# Mutations in a minibinder against a Bacteroidota terminase

Target, a Bacteroidota terminase (possibly a single domain): MKKEEKEKKIKTEFNKLKKLFKELDKDNDKDKIELANRLIRQVSFMEITLLDLQERINKEGSVDLFEQGSQKMIREHPAVKSYNSMIKNYNATIKQLNDLLPKNEAKVKVDDGFNDFVNNRHD

Starting minibinder: MTEEEYVEEVLRSDRFVKIRLFLAIQYGRQNGPLPEMRARVRSALRAVRKRIKKVKKVLKELRS

This is the structural model for those sequences.
């Protein structure tokens, strides 16, 4: 993936996530929003980079049978180590973003009461 | 609890569900969940987005 294309895709992901997390701004917690934005920037970069690494590995193989004369050897593709390290950081960052959300929102179910409330409302 | 307060709480809860579903989609892109599970999460996200629109409309009516 070209550098310019990658940078554009990262910016698109960042803006999408930033918009989503702004919808939580009703809590008036500026420190939480600033932390979220930093995590979103990290996860947006890793999202696109992981896709690029995964495509390279899928096309070129994670391990090659390498023949040189009468010798055969197995070598790891250079991107595999980078991918394995970054996916761990990515998953941790997604968890950190989830941890910024309120833990307990189950008081109101999606289909349990709202439709009935709307249909039975007195005007 | 007033009707407005109830609807505001529904809106808040739906917005958090929306974010969690979006993060689940991103996680699944990288970690490769089953295709049918991915489709179910996307469907749930569309449903929550539609519900948020309805909840916002009701809230606006209660405040008018």
């Amino acid at each position: 993936m070209k550098k310019e294309e990658k940078e554009k895709k990262i910016k698109t992901e960042f803006n999408k996530l930033k918009k989503l997390f702004k919808e939580l701004d009703k809590d008036n917690d500026k420190d939480k929003i600033e932390l979220a934005n930093r995590l979103i920037r990290q996860v947006s970069f890793m999202e696109i980079t992981l896709l690029d690494l995964q495509e390279r590995i899928n096309k070129e193989g994670s391990v090659d049978l390498f023949e040189q004369g009468s010798q055969k050897m197995i070598r790891e593709h250079p991107a595999v180590k980078s991918y394995n390290s970054m996916i761990k950081n990515y998953n941790a960052t997604i968890k950190q973003l989830n941890d910024l959300l309120p833990k307990n929102e189950a008081k109101v179910k999606v289909d349990d009461g709202f439709n009935d409330f709307v249909n039975n409302r007195h005007d | 609890m007033t009707e407005e307060e109830y609807v505001e709480e529904v809106l808040r809860s739906d917005r958090f569900v929306k974010i969690r579903l979006f993060l689940a989609i991103q996680y699944g892109r990288q970690n490769g969940p089953l295709p049918e599970m991915r489709a179910r999460v996307r469907s749930a996200l569309r449903a929550v987005r539609k519900r948020i629109k309805k909840v916002k409309k009701v809230l606006k009516e209660l405040r008018s």

All structures and binding effects described here are computed, and none has been measured.

## 1. Position 6

Following p.Tyr6Phe, predicted binding is greatly reduced. The parent's Tyr6, in the first helix, rests against target Phe117. Phenylalanine keeps the ring and loses only the hydroxyl, yet no reliable pose emerges, which that contact does not explain. The parent is kept.

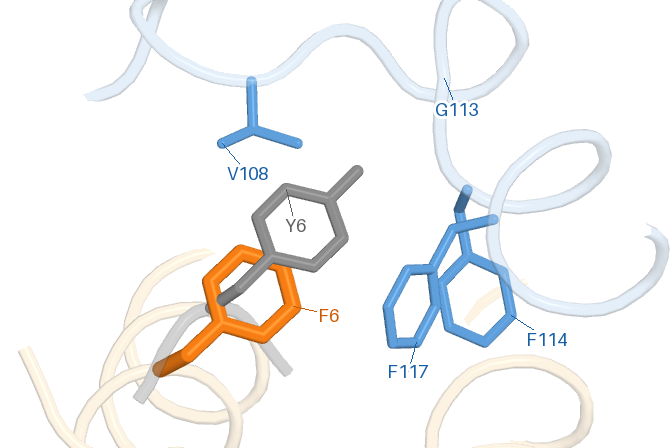
p.Tyr6Phe overlaid on the parent's pose near target Phe114 and Phe117, with the old side chain gray, the new one orange and target residues blue. Dashes in these pictures mark polar contacts in a single prediction; the description keeps to bonds found in a majority of the models.

## 2. Position 17

In the p.Val17Arg variant, the modelled interaction is strengthened. Neither side chain holds a steady target contact from this first-helix position, although binder Tyr6 gains a hydrogen bond to the backbone of target Asp112. The benefit may be indirect. This candidate becomes the parent.

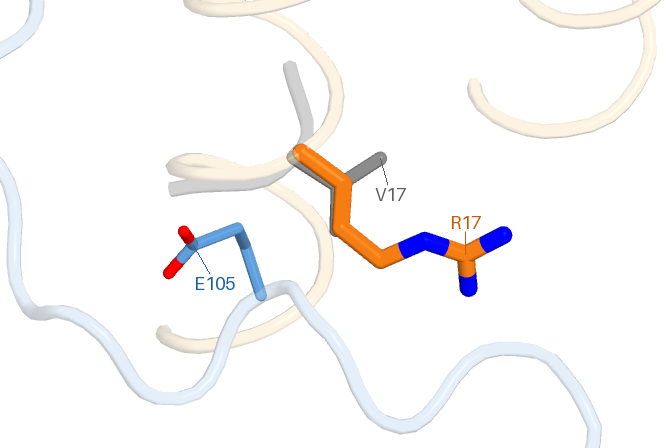
p.Val17Arg with target Glu105.

## 3. Positions 26 and 31

For p.Gln26Met/p.Asn31Asp, predicted affinity is sharply down. Late in the parent's first helix, Gln26 hydrogen-bonds to target Glu13 and Asn31 to target Asn91. Neither replacement side chain can donate a hydrogen bond, a possible cause, but the candidate has no dependable pose to inspect. Both mutations are dropped.

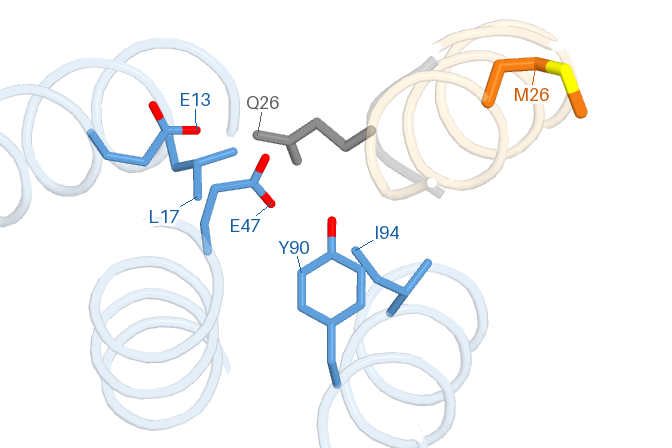
p.Gln26Met overlaid on the parent's pose, with target Glu13, Glu47 and Tyr90.

## 4. Positions 16, 51 and 62

Following p.Phe16Asn/p.Arg51Phe/p.Leu62Met, computed binding falls steeply, and the pose becomes uncertain. The parent's Phe16 lies against target Glu23, Leu24, Leu101 and Pro102. In its second helix, Arg51 pairs with target Asp112 and touches Phe114, while Leu62 only grazes the target. Losing a hydrophobic contact and a salt bridge together could account for the fall. The parent stays.

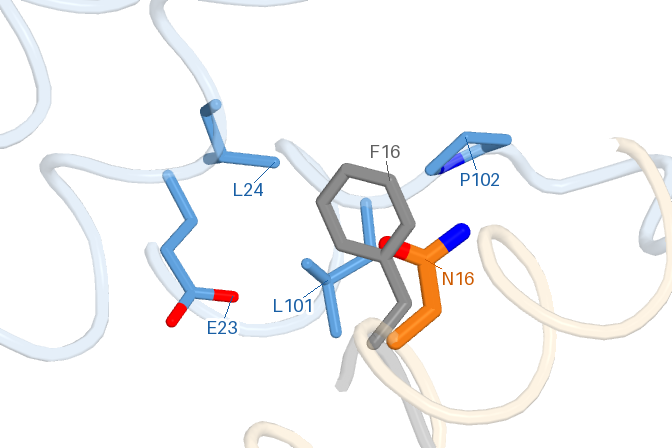
p.Phe16Asn with target Glu23, Leu24, Leu101 and Pro102.

## 5. Positions 10, 27 and 58

In the p.Val10Ala/p.Tyr27Leu/p.Val58Pro variant, the predicted interaction is much weaker, with no trustworthy pose. The parent's Val10 and Val58 meet target Phe114 from separate helices, and its Tyr27 contacts target Asn91 and Ile94. Smaller side chains may leave gaps, and proline could disrupt the second helix. None is retained.

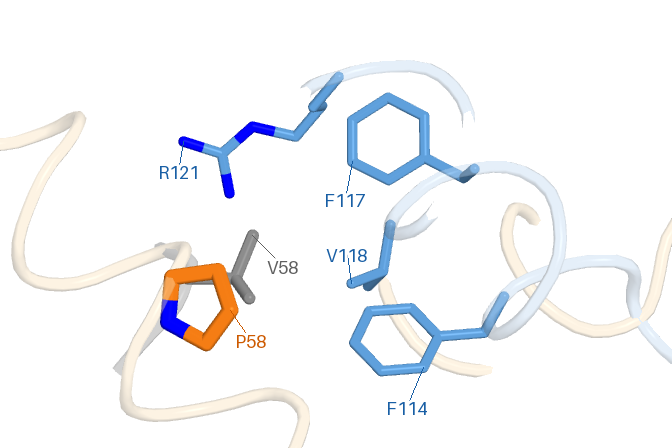
p.Val58Pro overlaid on the parent's pose, with target Phe114, Phe117, Val118 and Arg121.

## 6. Positions 3, 20 and 22

For p.Glu3Asp/p.Arg20Gly/p.Phe22Tyr, predicted affinity is about level. Binder Asp3 still touches target Phe117. Gly20 gives up arginine's hydrogen bond to the target Pro102 backbone and most of its contact with Leu101. Binder Tyr22 keeps the ring against target Lys16, Leu17 and Leu20 and adds a hydrogen bond to Glu13. Gain and loss may cancel, and the parent stays.

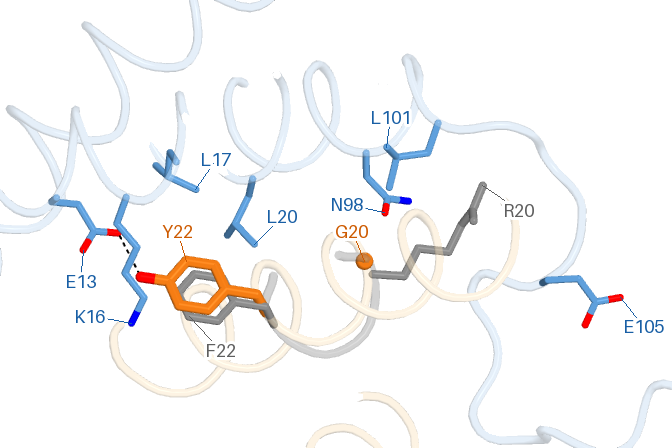
p.Arg20Gly/p.Phe22Tyr with target Glu13, Lys16, Leu17, Leu20 and Leu101.

## 7. Positions 30 and 54

Following p.Gln30Asn/p.Lys54Arg, modelled binding is reduced. The parent's Gln30 hydrogen-bonds to target Glu47 and contacts Leu50, Ile87 and Tyr90. Asparagine, one carbon shorter, reaches only Ile87. In the binder's second helix, Arg54 loses lysine's contact with target Phe114, and binder Tyr6 also loses contacts. Either mutation could be responsible, and both are discarded.

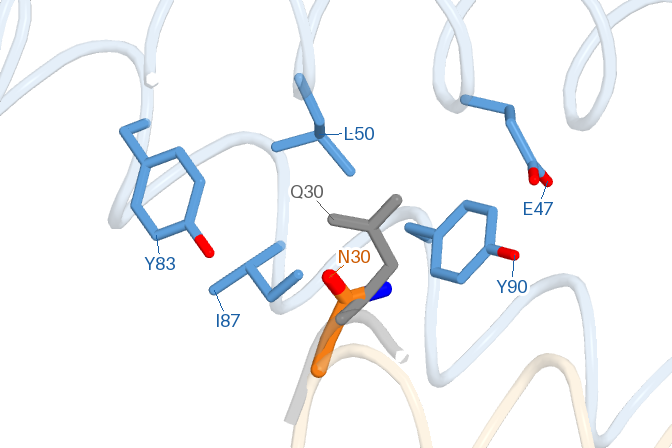
p.Gln30Asn with target Glu47, Leu50, Ile87 and Tyr90.

## 8. Positions 16, 30 and 33

In the p.Phe16Ile/p.Gln30Leu/p.Pro33Leu variant, the predicted interaction is stronger. Binder Leu30 exchanges the hydrogen bond to target Glu47 for packing against Glu47, Leu50, Leu51 and Tyr90, a largely nonpolar patch that plausibly suits leucine. Binder Ile16 retains target Leu24 and Pro102, while loop position 33 still has no steady contact. Binder Lys18 also gains a salt bridge to target Glu23. The contributions cannot be separated, and all three mutations enter the parent.

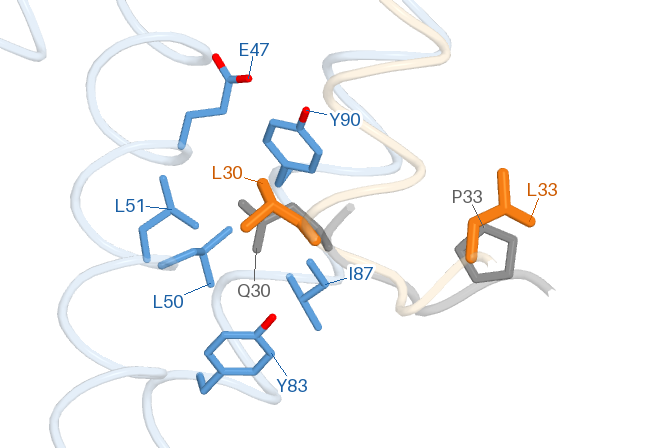
p.Gln30Leu/p.Pro33Leu with target Glu47, Leu50, Leu51 and Tyr90.

## 9. Position 19

For p.Ile19Met, computed affinity is essentially flat. Midway along the binder's first helix, Ile19 sits against target Leu20, Phe21, Leu24 and Leu101. Methionine keeps these and reaches Leu97, but binder Arg15 loses its salt bridge to target Glu23. The patch seems to accept either aliphatic side chain. The parent is unchanged.

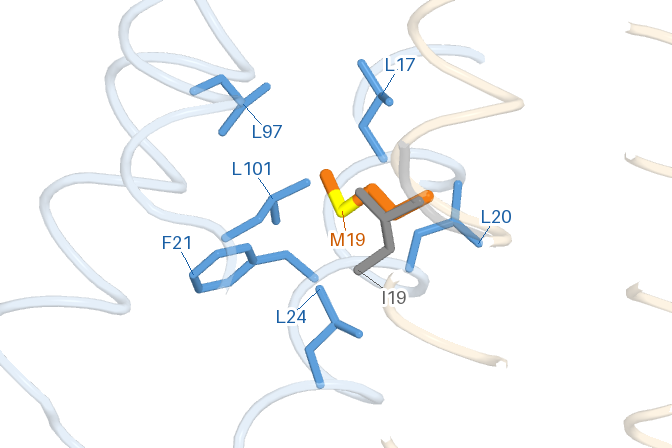
p.Ile19Met with target Leu20, Phe21, Leu24, Leu97 and Leu101.

## 10. Positions 23 and 26

Following p.Leu23Met/p.Gln26Lys, predicted binding is enhanced. The parent's Leu23 touches only target Leu97, whereas the longer, flexible methionine also reaches Phe21 and Asn98. Binder Gln26 by now merely rests against target Glu47, but lysine forms salt bridges to both Glu13 and Glu47 and contacts Leu17. Fuller packing and complementary charge may both help. The pair is carried forward.

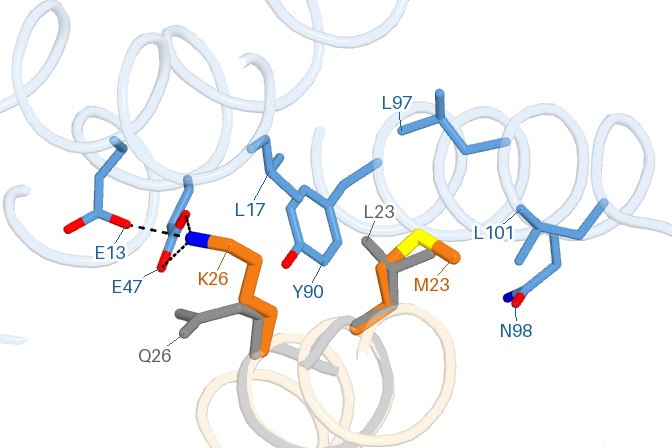
p.Leu23Met/p.Gln26Lys with target Glu13, Leu17, Glu47, Leu97 and Asn98.

## 11. Positions 3 and 34

In the p.Glu3Asp/p.Leu34Pro variant, the modelled interaction is greatly weakened. Binder Asp3 preserves the contact with target Phe117, and loop position 34 has no steady contact before or after. Elsewhere, the salt bridge from binder Arg15 to target Glu23 is lost. Proline might reshape the loop between the helices, but the local contacts offer no explanation. The parent stays.

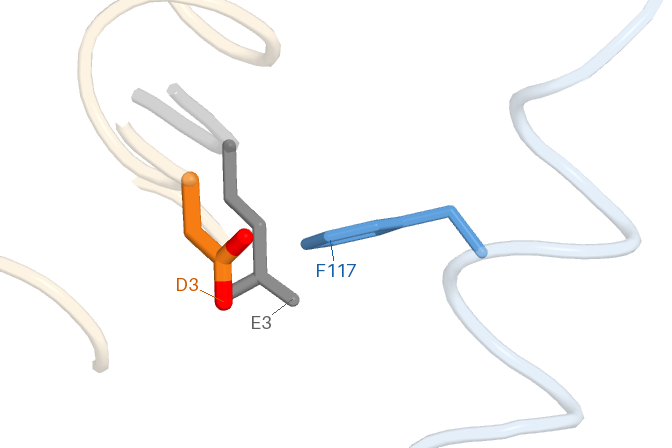
p.Glu3Asp with target Phe117.

## 12. Positions 3 and 6

For p.Glu3Asp/p.Tyr6Phe, predicted affinity is roughly unchanged. Binder Phe6 cannot make tyrosine's hydrogen bonds to the backbone of target Asp112 and Phe114, but lies against Gly113, Phe114 and Phe117. Unlike in candidate 1, the hydroxyl appears dispensable, so its value may depend on the surrounding sequence. Binder Asp3 still touches target Phe117, and its tolerance here points toward Pro34 as the liability in candidate 11. Neither mutation is adopted.

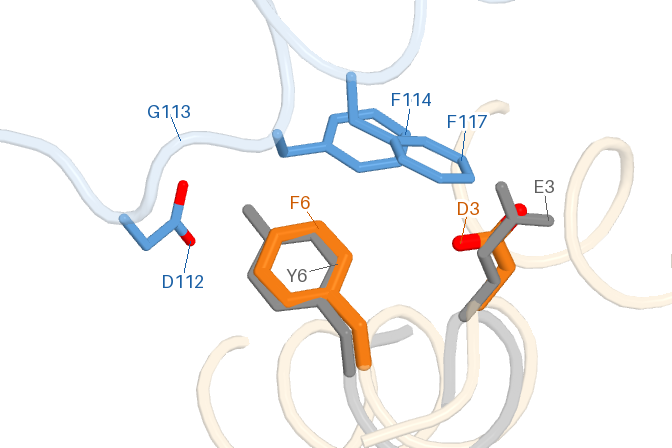
p.Glu3Asp/p.Tyr6Phe with target Asp112, Gly113, Phe114 and Phe117.

## 13. Positions 10 and 23

Following p.Val10Glu/p.Met23Trp, computed binding is strongly reduced. Binder Glu10 keeps valine's contact with target Phe114 but brings a negative charge near Asp112, and binder Tyr6 loses its hydrogen bonds to that segment. Binder Trp23 adds target Ile94 and Leu101 to methionine's contacts. Charge repulsion or excess bulk may outweigh the added packing. Both mutations are rejected.

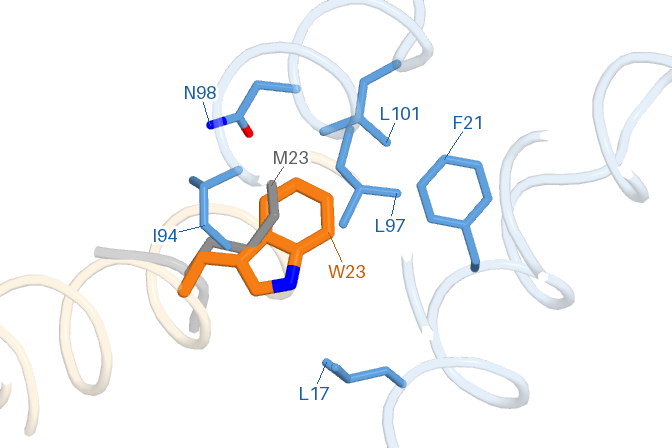
p.Met23Trp with target Phe21, Ile94, Leu97, Asn98 and Leu101.

## 14. Positions 20 and 30

In the p.Arg20Ser/p.Leu30Asp variant, the predicted interaction is far weaker. Binder Ser20 trades target Leu101 and Pro102 for Ala106, and Asp30 loses all of leucine's steady contacts. A short carboxylate is a poor match for a nonpolar patch bordered by target Glu47. Because candidate 6 tolerates losing Arg20, Asp30 is the likelier cause, though it is not tested alone. The parent is kept.

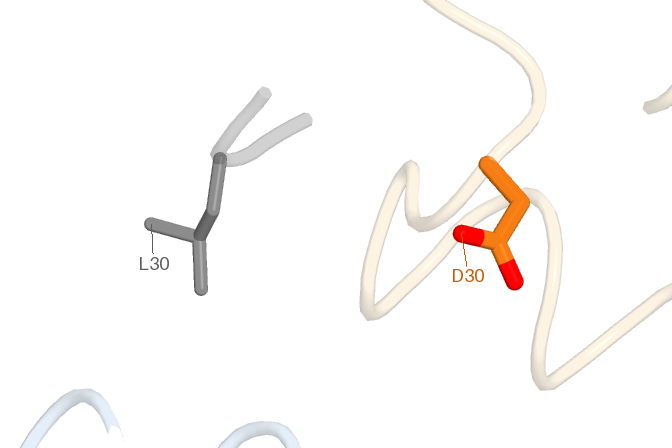
p.Leu30Asp with the parent overlaid on the new pose, where no target residue is near enough to draw.

## 15. Positions 23 and 31

For p.Met23Ile/p.Asn31Trp, modelled affinity drops markedly. Binder Ile23 touches target Ile94 and Asn98 but gives up Phe21 and Leu97. Binder Trp31 leans on target Asn91, losing asparagine's hydrogen bond to it and the contact with Ile87. Shorter reach at one site and bulk at the other may both cost binding. Neither is carried forward.

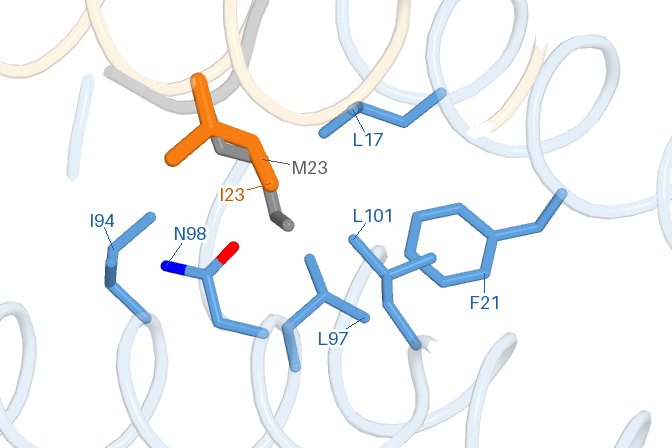
p.Met23Ile with target Phe21, Ile94, Leu97 and Asn98.

## 16. Position 19

Following p.Ile19Phe, predicted binding is reduced. Phenylalanine touches the same target residues as methionine does in candidate 9. However, binder Ile16 loses target Leu24, and binder Arg20 loses its hydrogen bond to the Pro102 backbone. The rigid ring may displace its neighbors where a flexible chain can adapt. Ile19 is retained.

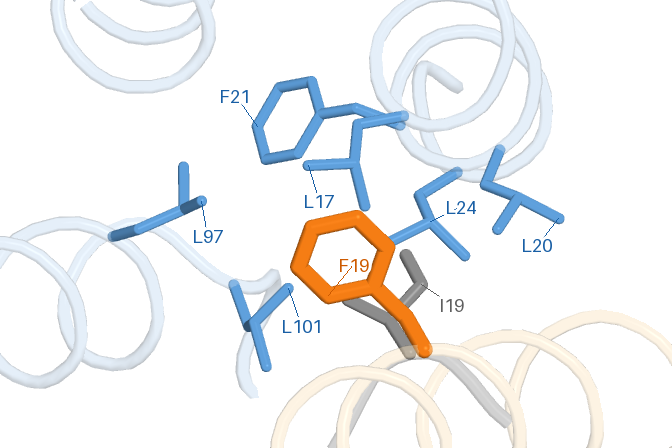
p.Ile19Phe with target Leu20, Phe21, Leu24, Leu97 and Leu101.

## 17. Position 29

In the p.Arg29Leu variant, the computed interaction is severely weakened. Near the end of the binder's first helix, Arg29 contacts target Leu51, whereas leucine makes no steady contact. Binder Lys26 and Asn31 also lose packing against target Glu47 and Ile87, respectively. Arginine's length, or its charge near this acidic surface, may help seat the helix. The parent stays.

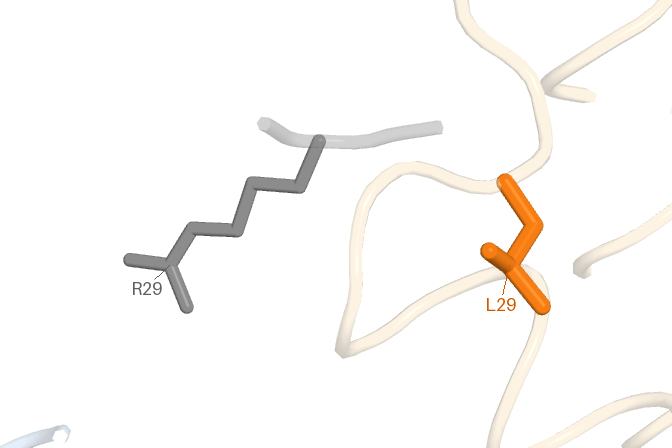
p.Arg29Leu with the parent overlaid on the new pose, where no target residue is near enough to draw.

## Best design and target preferences

Candidate 10 is the best overall, with a confidently modelled interface and far better predicted binding than the starting minibinder. It carries p.Phe16Ile/p.Val17Arg/p.Leu23Met/p.Gln26Lys/p.Gln30Leu/p.Pro33Leu.

Final sequence: MTEEEYVEEVLRSDRIRKIRLFMAIKYGRLNGLLPEMRARVRSALRAVRKRIKKVKKVLKELRS

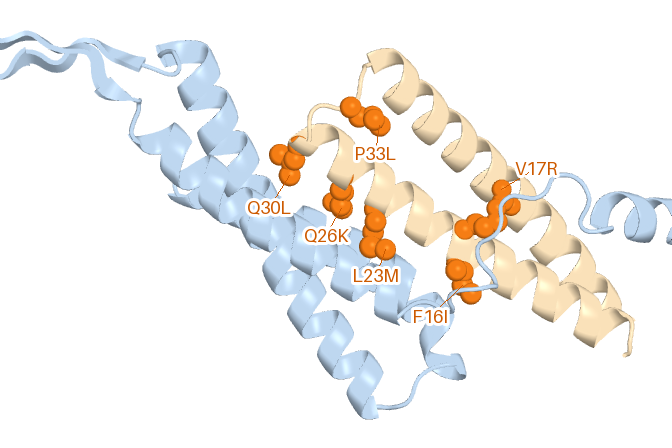
The final complex, with the target pale blue, the binder pale orange and side chains that differ from the start as orange spheres.

The predictions favor a first helix that presents medium-sized hydrophobic side chains to the target's nonpolar patches. These are binder Ile16 and Ile19 (or Met19) around target Leu24 and Leu101, Met23 against target Phe21 and Leu97, and Leu30 against target Leu50, Leu51 and Tyr90. Polar support comes from binder Lys26 between target Glu13 and Glu47, Arg29 beside target Leu51, and Asn31 bonded to target Asn91. Binder Arg17, which touches target Val108 in the final model, is also favored over valine.

Around target Phe114 and Phe117, the models favor keeping a ring at binder position 6, valines at 10 and 58, and Arg51 paired with target Asp112.

They disfavor phenylalanine at binder position 19 and leucine at 29. Less certainly, because these are tested only in combination, they disfavor short polar residues at 16 and 30, acid at 10, tryptophan at 23 or 31, and proline at 34 or 58. Additional contacts alone do not ensure better predicted binding, particularly when neighboring residues lose theirs.